# Fitting a nanobody to a hydrophobic patch ringed with charge

Burying a hydrophobic patch is difficult when both acidic and basic side chains surround it, because a binder must cover the patch without stranding the charges. A site on the UPF0157 protein VC_A0354 from Vibrio cholerae serotype O1 posed this problem for a nanobody. All structures and binding outcomes here came from computation, not measurement.

Target sequence: MSRGGFGGLCLGLVVMRCQPLRRALCLLGDNMQFYKADEYQASCENLYRKYELEIAALLPDASIEHIGTSSIPNAVSKGDLDILVGVNGKELENAVKLLSTLGFNEKSDTLRTPELCMLENSSGEDVAFQVVANGSEFEFFVGFRDKLRKNPELVQRYNELKISCTGWSHEEYRRKKSAFIERVLGQA

Starting nanobody: QLQLVESGGGLVQAGGSMRLSCAASGSIINYAMGWHRQAPGKQRELVAAIARRSTSYDDSVKGRFTISRDNTKNTVYLQMNSLKVEDTAVYYCARFEPGFGRVDYWGQGTQVTVSS

The predicted pose of the binder on its target:
């Protein structure tokens, strides 16, 4: 079971920083704050290993991958953890039910299909599971991670974008991030 | 910056059909798109979604509604057949974040009213 953690700008138990400056920013709303890799990645890796064991106990045949920015060396991040859980498509709904026993619920306003379900921690810990059908188009998360792992210059540009959004609202940041990801991956 | 504009709503008798359109001001080819609806006093709910290769539907509309897209016109459609009074709602077009996260753009909505 995940522990209680920080909401808003700070990660829960795995992020080392809840700074006095954050309190001033909370009076102005929920604003973006980013951490350097050495401030959060060791804690995220430990938390990943914990959930990897818990997921494997419930779903011994699942593929489990550390994805998202916390899985990319030198990436700047809010310190959140994303885990991909790959299952046979016929088993996806059962997998979602079993994973909910770890305190995770379906994430609102996200894409939901028979081949994709996004779960978020109900206790406010900044951890999400991406439950995907093996072989589906939703295995994209691994490809994005692997591209960034191989391209330090791309990671540098992504970091600069994130730092430039410090103090922005979450919604403003997500739009800028979306444009960057689209430009990098789907340059059409 | 992206604009999503719904059209095609209105009044229709139960059992009838209606087609909604959502025109995007930019390319949608690499994005999942959805139609959501909100009935009075209810939470907004995903009705149909279309990714690159997949479609999905809420159980309440399966077999009656069809989502489709025309990427050359940057337009998403919702064909609604065999309409029921409980389909009455404001229908919203949505674009999902790359990587299928949360909705990053909503349309302003179009009213669909199904009368008995």
């Amino acid at each position: 079971m995940s522990r209680g953690g920080f909401g808003g700008l700070c990660l829960g138990l795995v992020v080392m920083r809840c700074q006095p400056l954050r309190r001033a920013l909370c009076l102005l709303g929920d604003n973006m704050q980013f951490y350097k890799a050495d401030e959060y990645q060791a804690s995220c890796e430990n938390l990943y290993r914990k959930y990897e064991l818990e997921i494997a106990a419930l779903l011994p045949d699942a593929s489990i991958e550390h994805i998202g920015t916390s899985s990319i060396p030198n990436a700047v991040s809010k310190g959140d953890l994303d885990i991909l859980v790959g299952v046979n498509g016929k088993e996806l709904e059962n997998a979602v039910k079993l994973l909910s026993t770890l305190g995770f619920n379906e994430k609102s306003d996200t894409l939901r299909t028979p081949e994709l379900c996004m779960l978020e921690n109900s206790s406010g810990e900044d951890v999400a599971f991406q439950v995907v059908a093996n072989g589906s188009e939703f295995e994209f998360f691994v490809g994005f991670r692997d591209k960034l792992r191989k391209n330090p210059e791309l990671v540098q540009r992504y970091n600069e974008l994130k730092i430039s959004c410090t103090g922005w609202s979450h919604e403003e940041y997500r739009r800028k991030k979306s444009a960057f990801i689209e430009r990098v991956l789907g340059q059409a | 910056q992206l604009q999503l504009v719904e059209s095609g709503g209105g009044l229709v008798q139960a059992g009838g059909s209606m087609r909604l359109s959502c025109a995007a001001s930019g390319s949608i080819i690499n994005y999942a798109m959805g139609w959501h609806r909100q009935a009075p006093g209810k939470q907004r709910e995903l009705v149909a979604a279309i990714a690159r290769r997949s479609t999905s539907y809420d159980d309440s509309v399966k077999g009656r509604f069809t989502i489709s897209r025309d990427n050359t016109k940057n337009t998403v459609y919702l064909q609604m057949n065999s309409l029921k009074v409980e389909d009455t709602a404001v229908y919203y077009c949505a674009r999902f974040e790359p990587g299928f996260g949360r909705v990053d753009y909503w349309g302003q909505g179009t009213q669909v009213t199904v009368s008995s």

Residues are numbered sequentially along each chain, not by an antibody scheme. Each variant was made from, and compared with, the best nanobody so far, called the reference.

## CDR2 and the flanks of CDR3

Arg52Leu, in the CDR2 binding loop, was predicted to strengthen binding and became the reference. Both residues hydrogen-bonded to target Glu137 through their backbone, so the local contact did not explain the gain. Elsewhere, binder Gly101 acquired a backbone hydrogen bond with target Leu111.

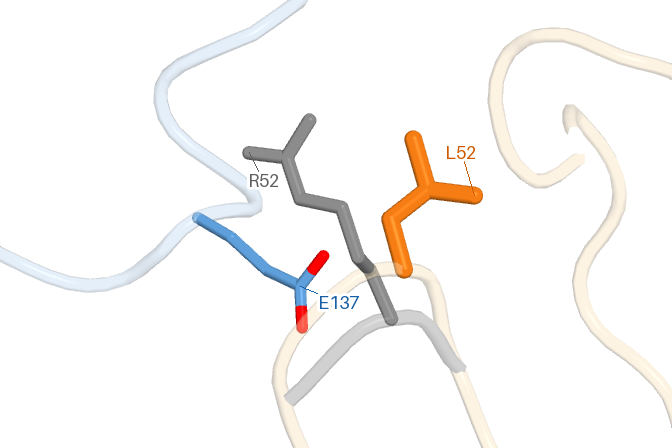
Arg52Leu beside target Glu137, with the old side chain gray, the new one orange and the target blue. These views use one predicted model apiece and draw its polar contacts as dashes; the text counts only contacts that most of the models share.

The calculation strongly disfavored Phe96Asn with Val103His, both in CDR3. The phenylalanine had rested on target Thr110 and Leu111, and the valine had paired backbones with target Asp109. The variant could not be placed reliably, leaving its contacts unknown.

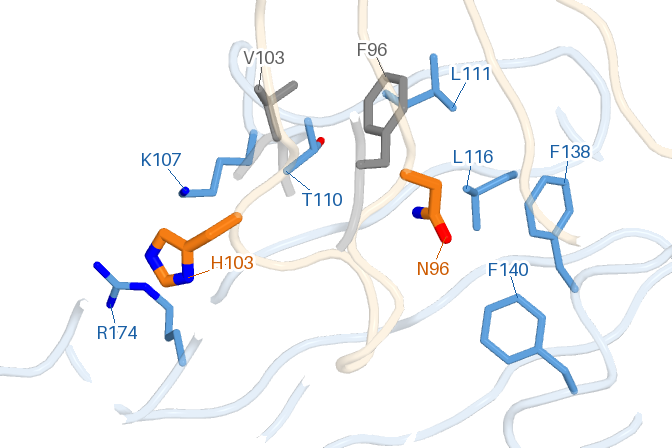
Phe96Asn and Val103His near target Thr110 and Leu111.

Glu97Asp with Gly101Phe left predicted binding about the same. The shorter acid lost a salt bridge to target Arg174. The new ring reached the target's hydrophobic patch, including Leu111, Phe138 and Phe140, but binder Phe100 left those residues, so gains and losses may have cancelled.

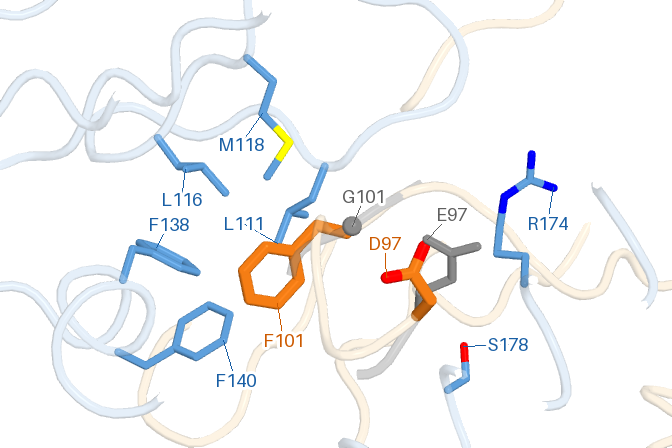
Gly101Phe and Glu97Asp with target Leu111, Phe138, Phe140 and Arg174.

## Along the target loop from Lys107 to Glu115

Ser56Gly with Arg102Glu was favored, and both were carried forward. In CDR2, glycine largely gave up serine's contact with target Thr113. In CDR3, arginine had sat near the target's positive Lys107 and Arg174, whereas glutamate formed a salt bridge with Lys107. Replacing repulsion with attraction plausibly helped, although neither mutation was tested alone.

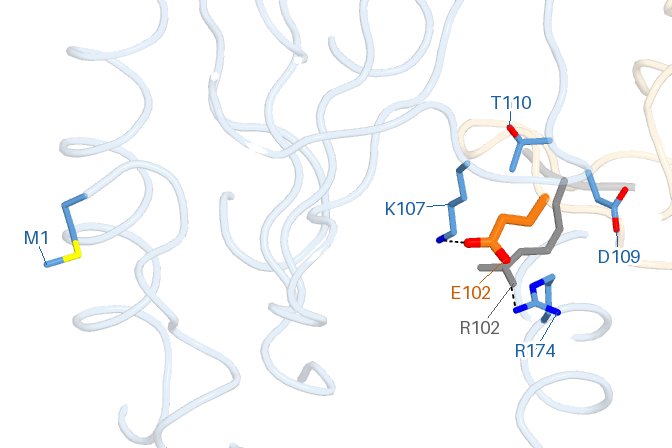
Arg102Glu near target Lys107 and Arg174.

Gly56His was predicted to weaken binding greatly. Histidine pressed against target Arg112, Thr113 and Pro114, which glycine had only grazed, while binder Ser54 lost contacts with target Thr113 and Glu115. The added bulk may have unseated CDR2.

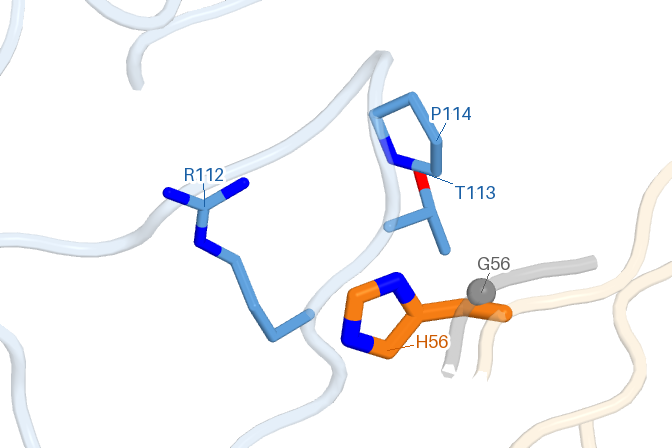
Gly56His beside target Arg112, Thr113 and Pro114.

Phe96Ile was computed to be very harmful. Isoleucine still touched target Leu111 but no longer Thr110, suggesting that a branched side chain could not cover this stretch as the flat ring had.

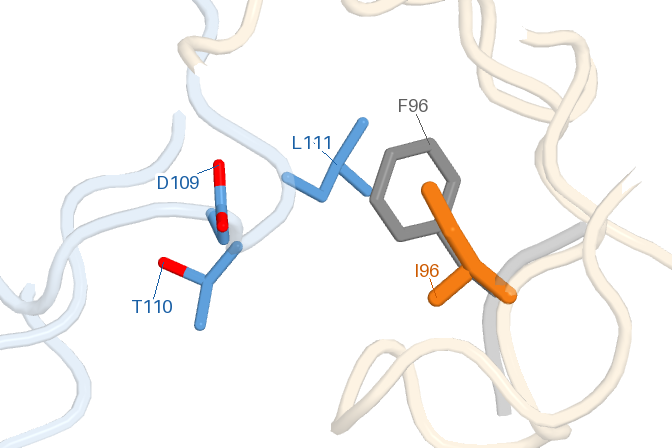
Phe96Ile beside target Asp109, Thr110 and Leu111.

## The hydrophobic patch and its rim

Gly101Ile was predicted to be harmless but no improvement. Isoleucine kept the backbone bond to target Leu111 and added packing against Thr110, Leu111, Leu116 and Met118. Losses elsewhere, including binder Arg44's salt bridge to target Asp109, may have offset that burial.

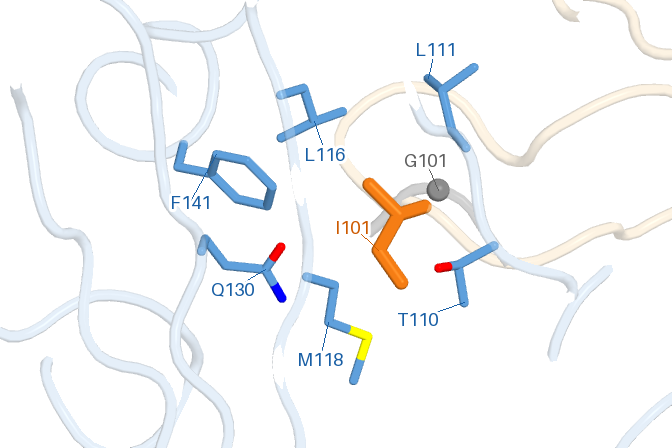
Gly101Ile among target Thr110, Leu111, Leu116 and Met118.

The calculation was indifferent to Leu52Tyr with Phe100Met. Tyrosine preserved the bond to target Glu137, as expected of a backbone contact. Methionine kept phenylalanine's contact with target Phe141 but traded Ile181 for Asp82 and Gln130, suggesting that a ring was not essential here.

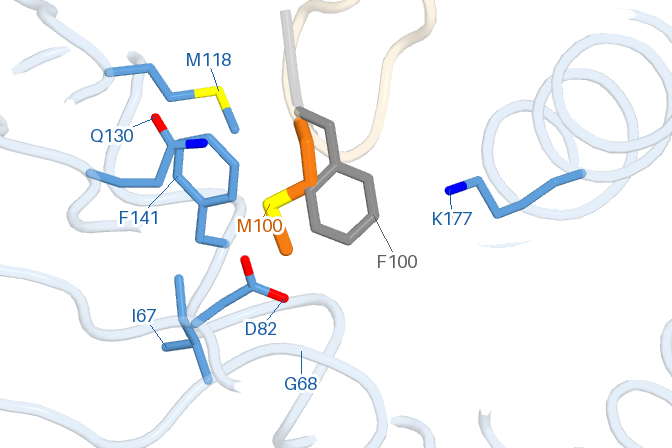
Phe100Met near target Asp82, Gln130 and Phe141.

Arg95Gln with Gly101Trp, both in CDR3, was disfavored. Arginine had only brushed target Ser178, and glutamine found no lasting partner. Tryptophan covered much of the hydrophobic patch, while binder Asn30 in CDR1 left target Glu182 for Gln187. Either mutation could have been responsible.

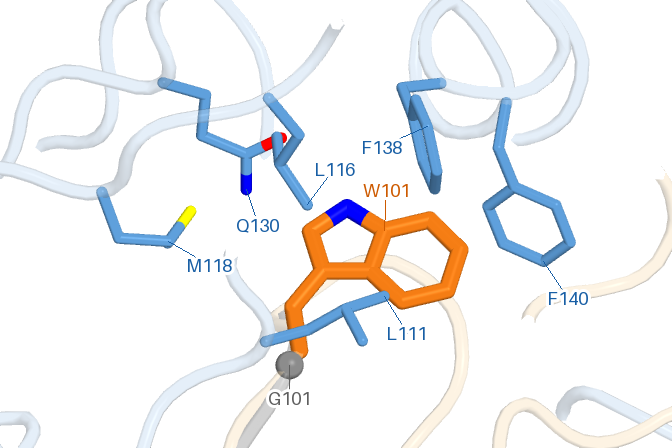
Gly101Trp among target Leu111, Leu116, Met118, Phe138 and Phe140.

Arg53Asn with Thr55Glu, in CDR2, made little predicted difference. Asparagine lost arginine's packing against target Glu137 but kept the backbone bond. Glutamate, like threonine, scarcely reached target Thr113 and Pro114, so these side chains seemed to contribute little.

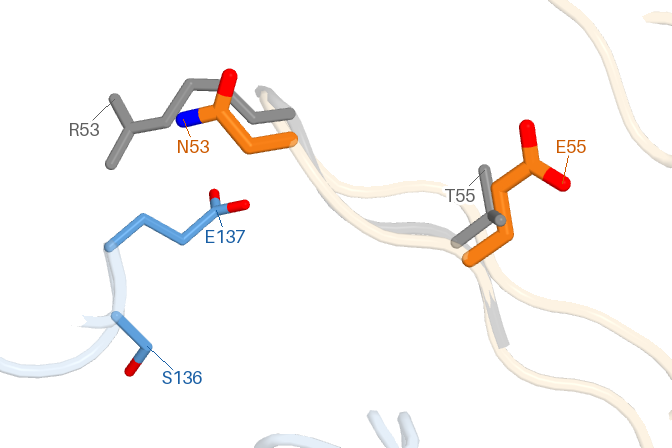
Arg53Asn and Thr55Glu with target Ser136 and Glu137.

Gly101Glu with Val103Tyr was also neutral in the calculation. In place of glycine's bond to target Leu111, glutamate bonded with target Arg3 and Gln130, but lay near the like-charged Asp82, perhaps cancelling the benefit. Tyrosine formed hydrogen bonds with target Asp109 and Arg174, which valine had only skimmed.

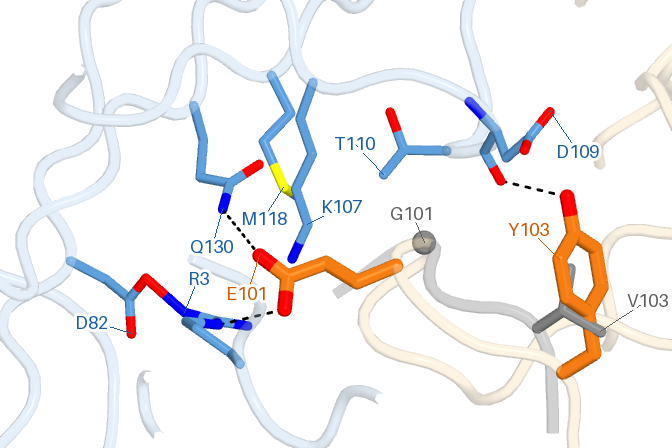
Gly101Glu and Val103Tyr with target Arg3, Asp82, Asp109 and Gln130.

Phe100Lys with Gly101Phe was predicted to be helpful and became the reference. Binder Phe100 had leaned on target Phe141 and Ile181, whereas lysine formed salt bridges with Asp80 and Asp82, despite the nearby target Lys78. The new Phe101 kept glycine's backbone bond and covered target Leu111, Leu116, Phe138, Phe140 and Phe141. This ring had brought no net gain in the earlier variant that retained Phe100, so the pair may have worked by dividing the acids and the patch between them.

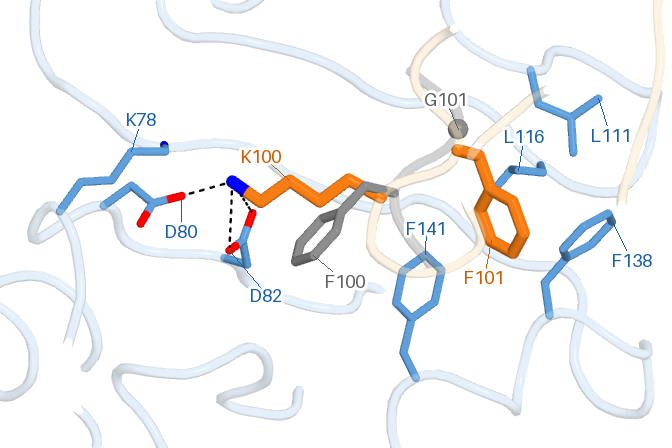
Gly101Phe and Phe100Lys with target Asp80, Asp82, Leu111 and Phe138.

## The charged border and the neighboring loop

Glu102Leu with Val103Pro was predicted to weaken binding. Leucine replaced salt bridges to target Lys107 and Arg174 with packing against Thr110, Met118 and Arg174. Proline, which has no amide hydrogen, lost valine's backbone pairing with target Asp109. Either loss could have mattered.

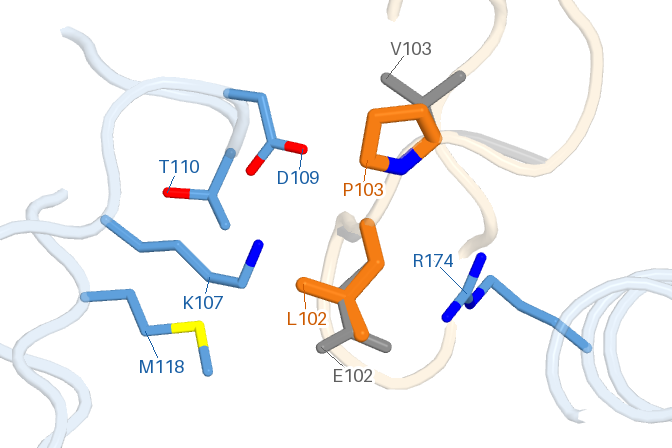
Glu102Leu and Val103Pro near target Lys107, Asp109 and Arg174.

The calculation disfavored Gly56Asn. Asparagine settled against target Thr113 and Pro114, where glycine had made little contact, but binder Ser54 and Ala51 lost their packing against target Thr113 and Phe138, respectively. As with histidine, filling this space seemed to disturb the neighbors.

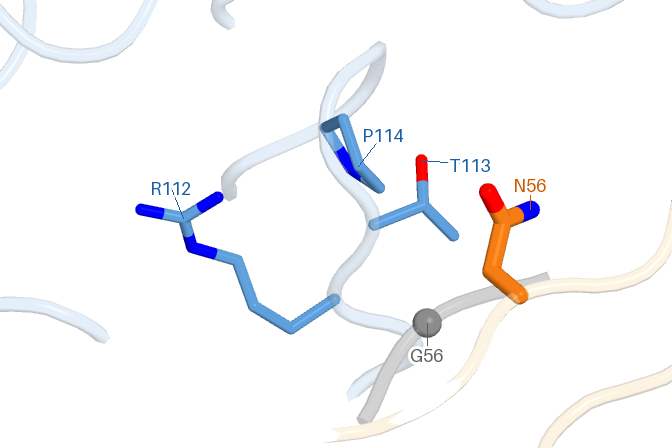
Gly56Asn beside target Arg112, Thr113 and Pro114.

Restoring two starting residues, Lys100Phe with Glu102Arg, sharply weakened predicted binding. Phenylalanine touched target Asp82 but could not replace lysine's salt bridges. Arginine put a positive charge back beside target Lys107 and Arg174, formerly glutamate's partners. The result supported charge matching without separating the two positions.

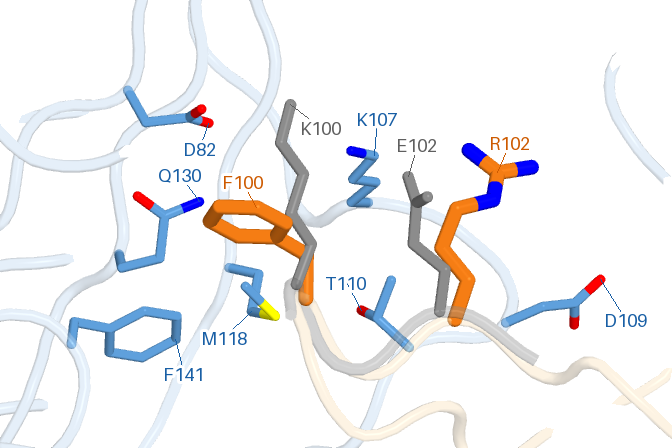
Lys100Phe and Glu102Arg with target Asp82, Lys107 and Phe141.

Phe96Met was predicted to be harmful. Methionine lost the ring's contact with target Thr110 and hardly reached Leu111, again suggesting that hydrophobicity without the shape was insufficient.

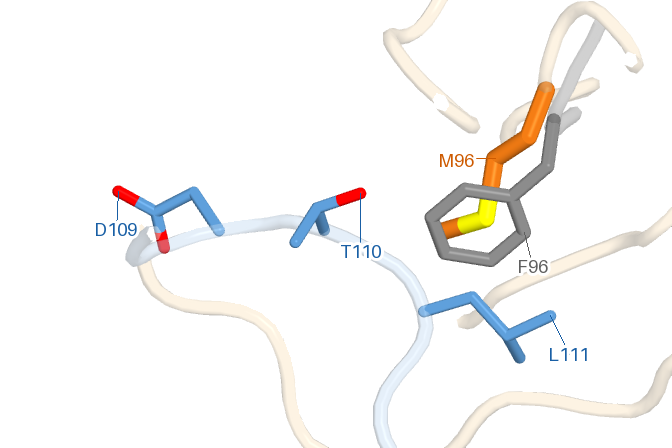
Phe96Met beside target Asp109, Thr110 and Leu111.

Gly56Ser with Glu102Pro was strongly disfavored by the calculation. Serine regained contact with target Thr113, while proline lost glutamate's salt bridges and lay against target Arg3. The whole nanobody shifted, making the cause hard to assign.

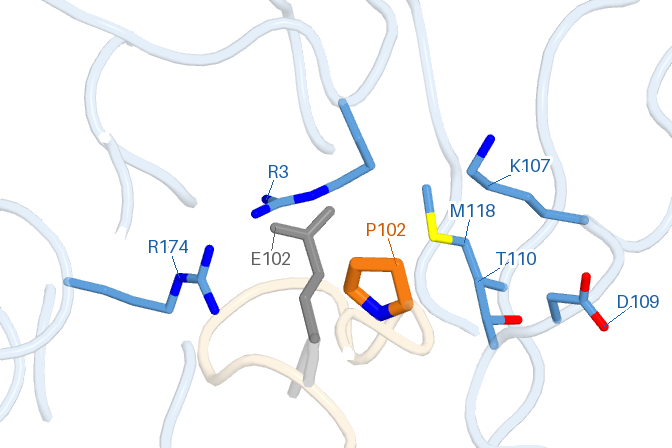
Glu102Pro with target Arg3, Lys107 and Arg174.

Predicted binding fell steeply for Ser54Tyr with Gly56Trp. Both rings lay against target Thr113 and Pro114, and serine's hydrogen bonds to target Thr113, Glu115 and Glu137 disappeared. Large residues probably crowded a spot where serine and glycine had fitted closely.

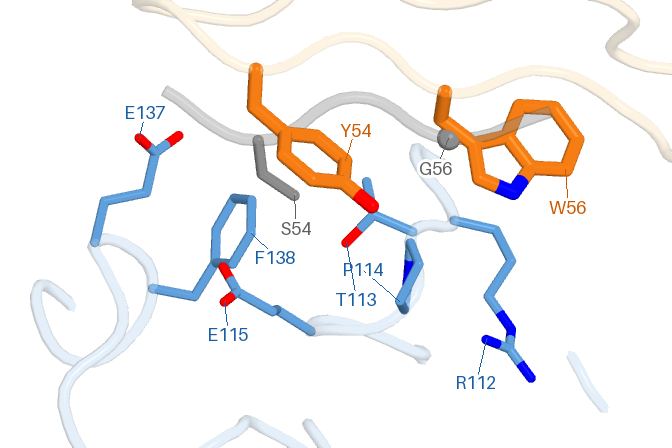
Ser54Tyr and Gly56Trp with target Thr113, Pro114, Glu115 and Glu137.

## The whole interface

The best design combined Arg52Leu, Ser56Gly, Phe100Lys, Gly101Phe and Arg102Glu. The calculation favored it far above the start and modelled its interface with confidence.

Final nanobody: QLQLVESGGGLVQAGGSMRLSCAASGSIINYAMGWHRQAPGKQRELVAAIALRSTGYDDSVKGRFTISRDNTKNTVYLQMNSLKVEDTAVYYCARFEPGKFEVDYWGQGTQVTVSS

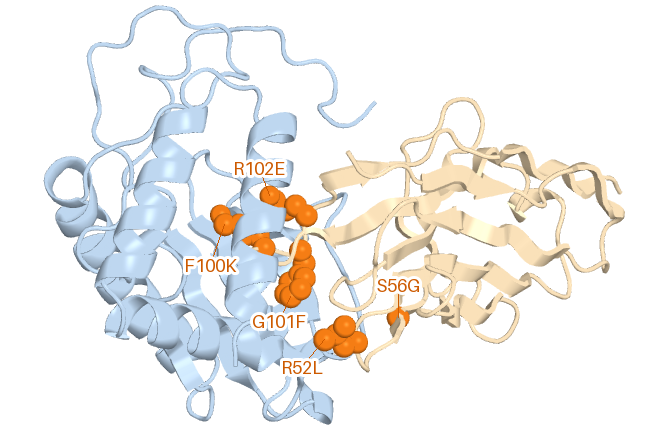
The final complex, with the target pale blue, the binder pale orange and the changed side chains as orange spheres.

In the binder's CDR3, the predictions favored phenylalanine at 96 against target Thr110 and Leu111, followed by a positive, aromatic, negative run. Lys100 met target Asp80 and Asp82, Phe101 covered the hydrophobic patch, and Glu102 met target Lys107 and Arg174. Those three arrived in paired mutations, so their individual shares remained uncertain.

In CDR2, the predictions favored leucine over arginine at 52, a small hydrogen-bonding serine at 54 and glycine at 56, with the backbone held against target Glu137. They argued against bulk at 56, losing the ring at 96 and giving up the acid at 102. Extra hydrophobic contact alone was not enough: the favored design covered the patch while also pairing the charges around it.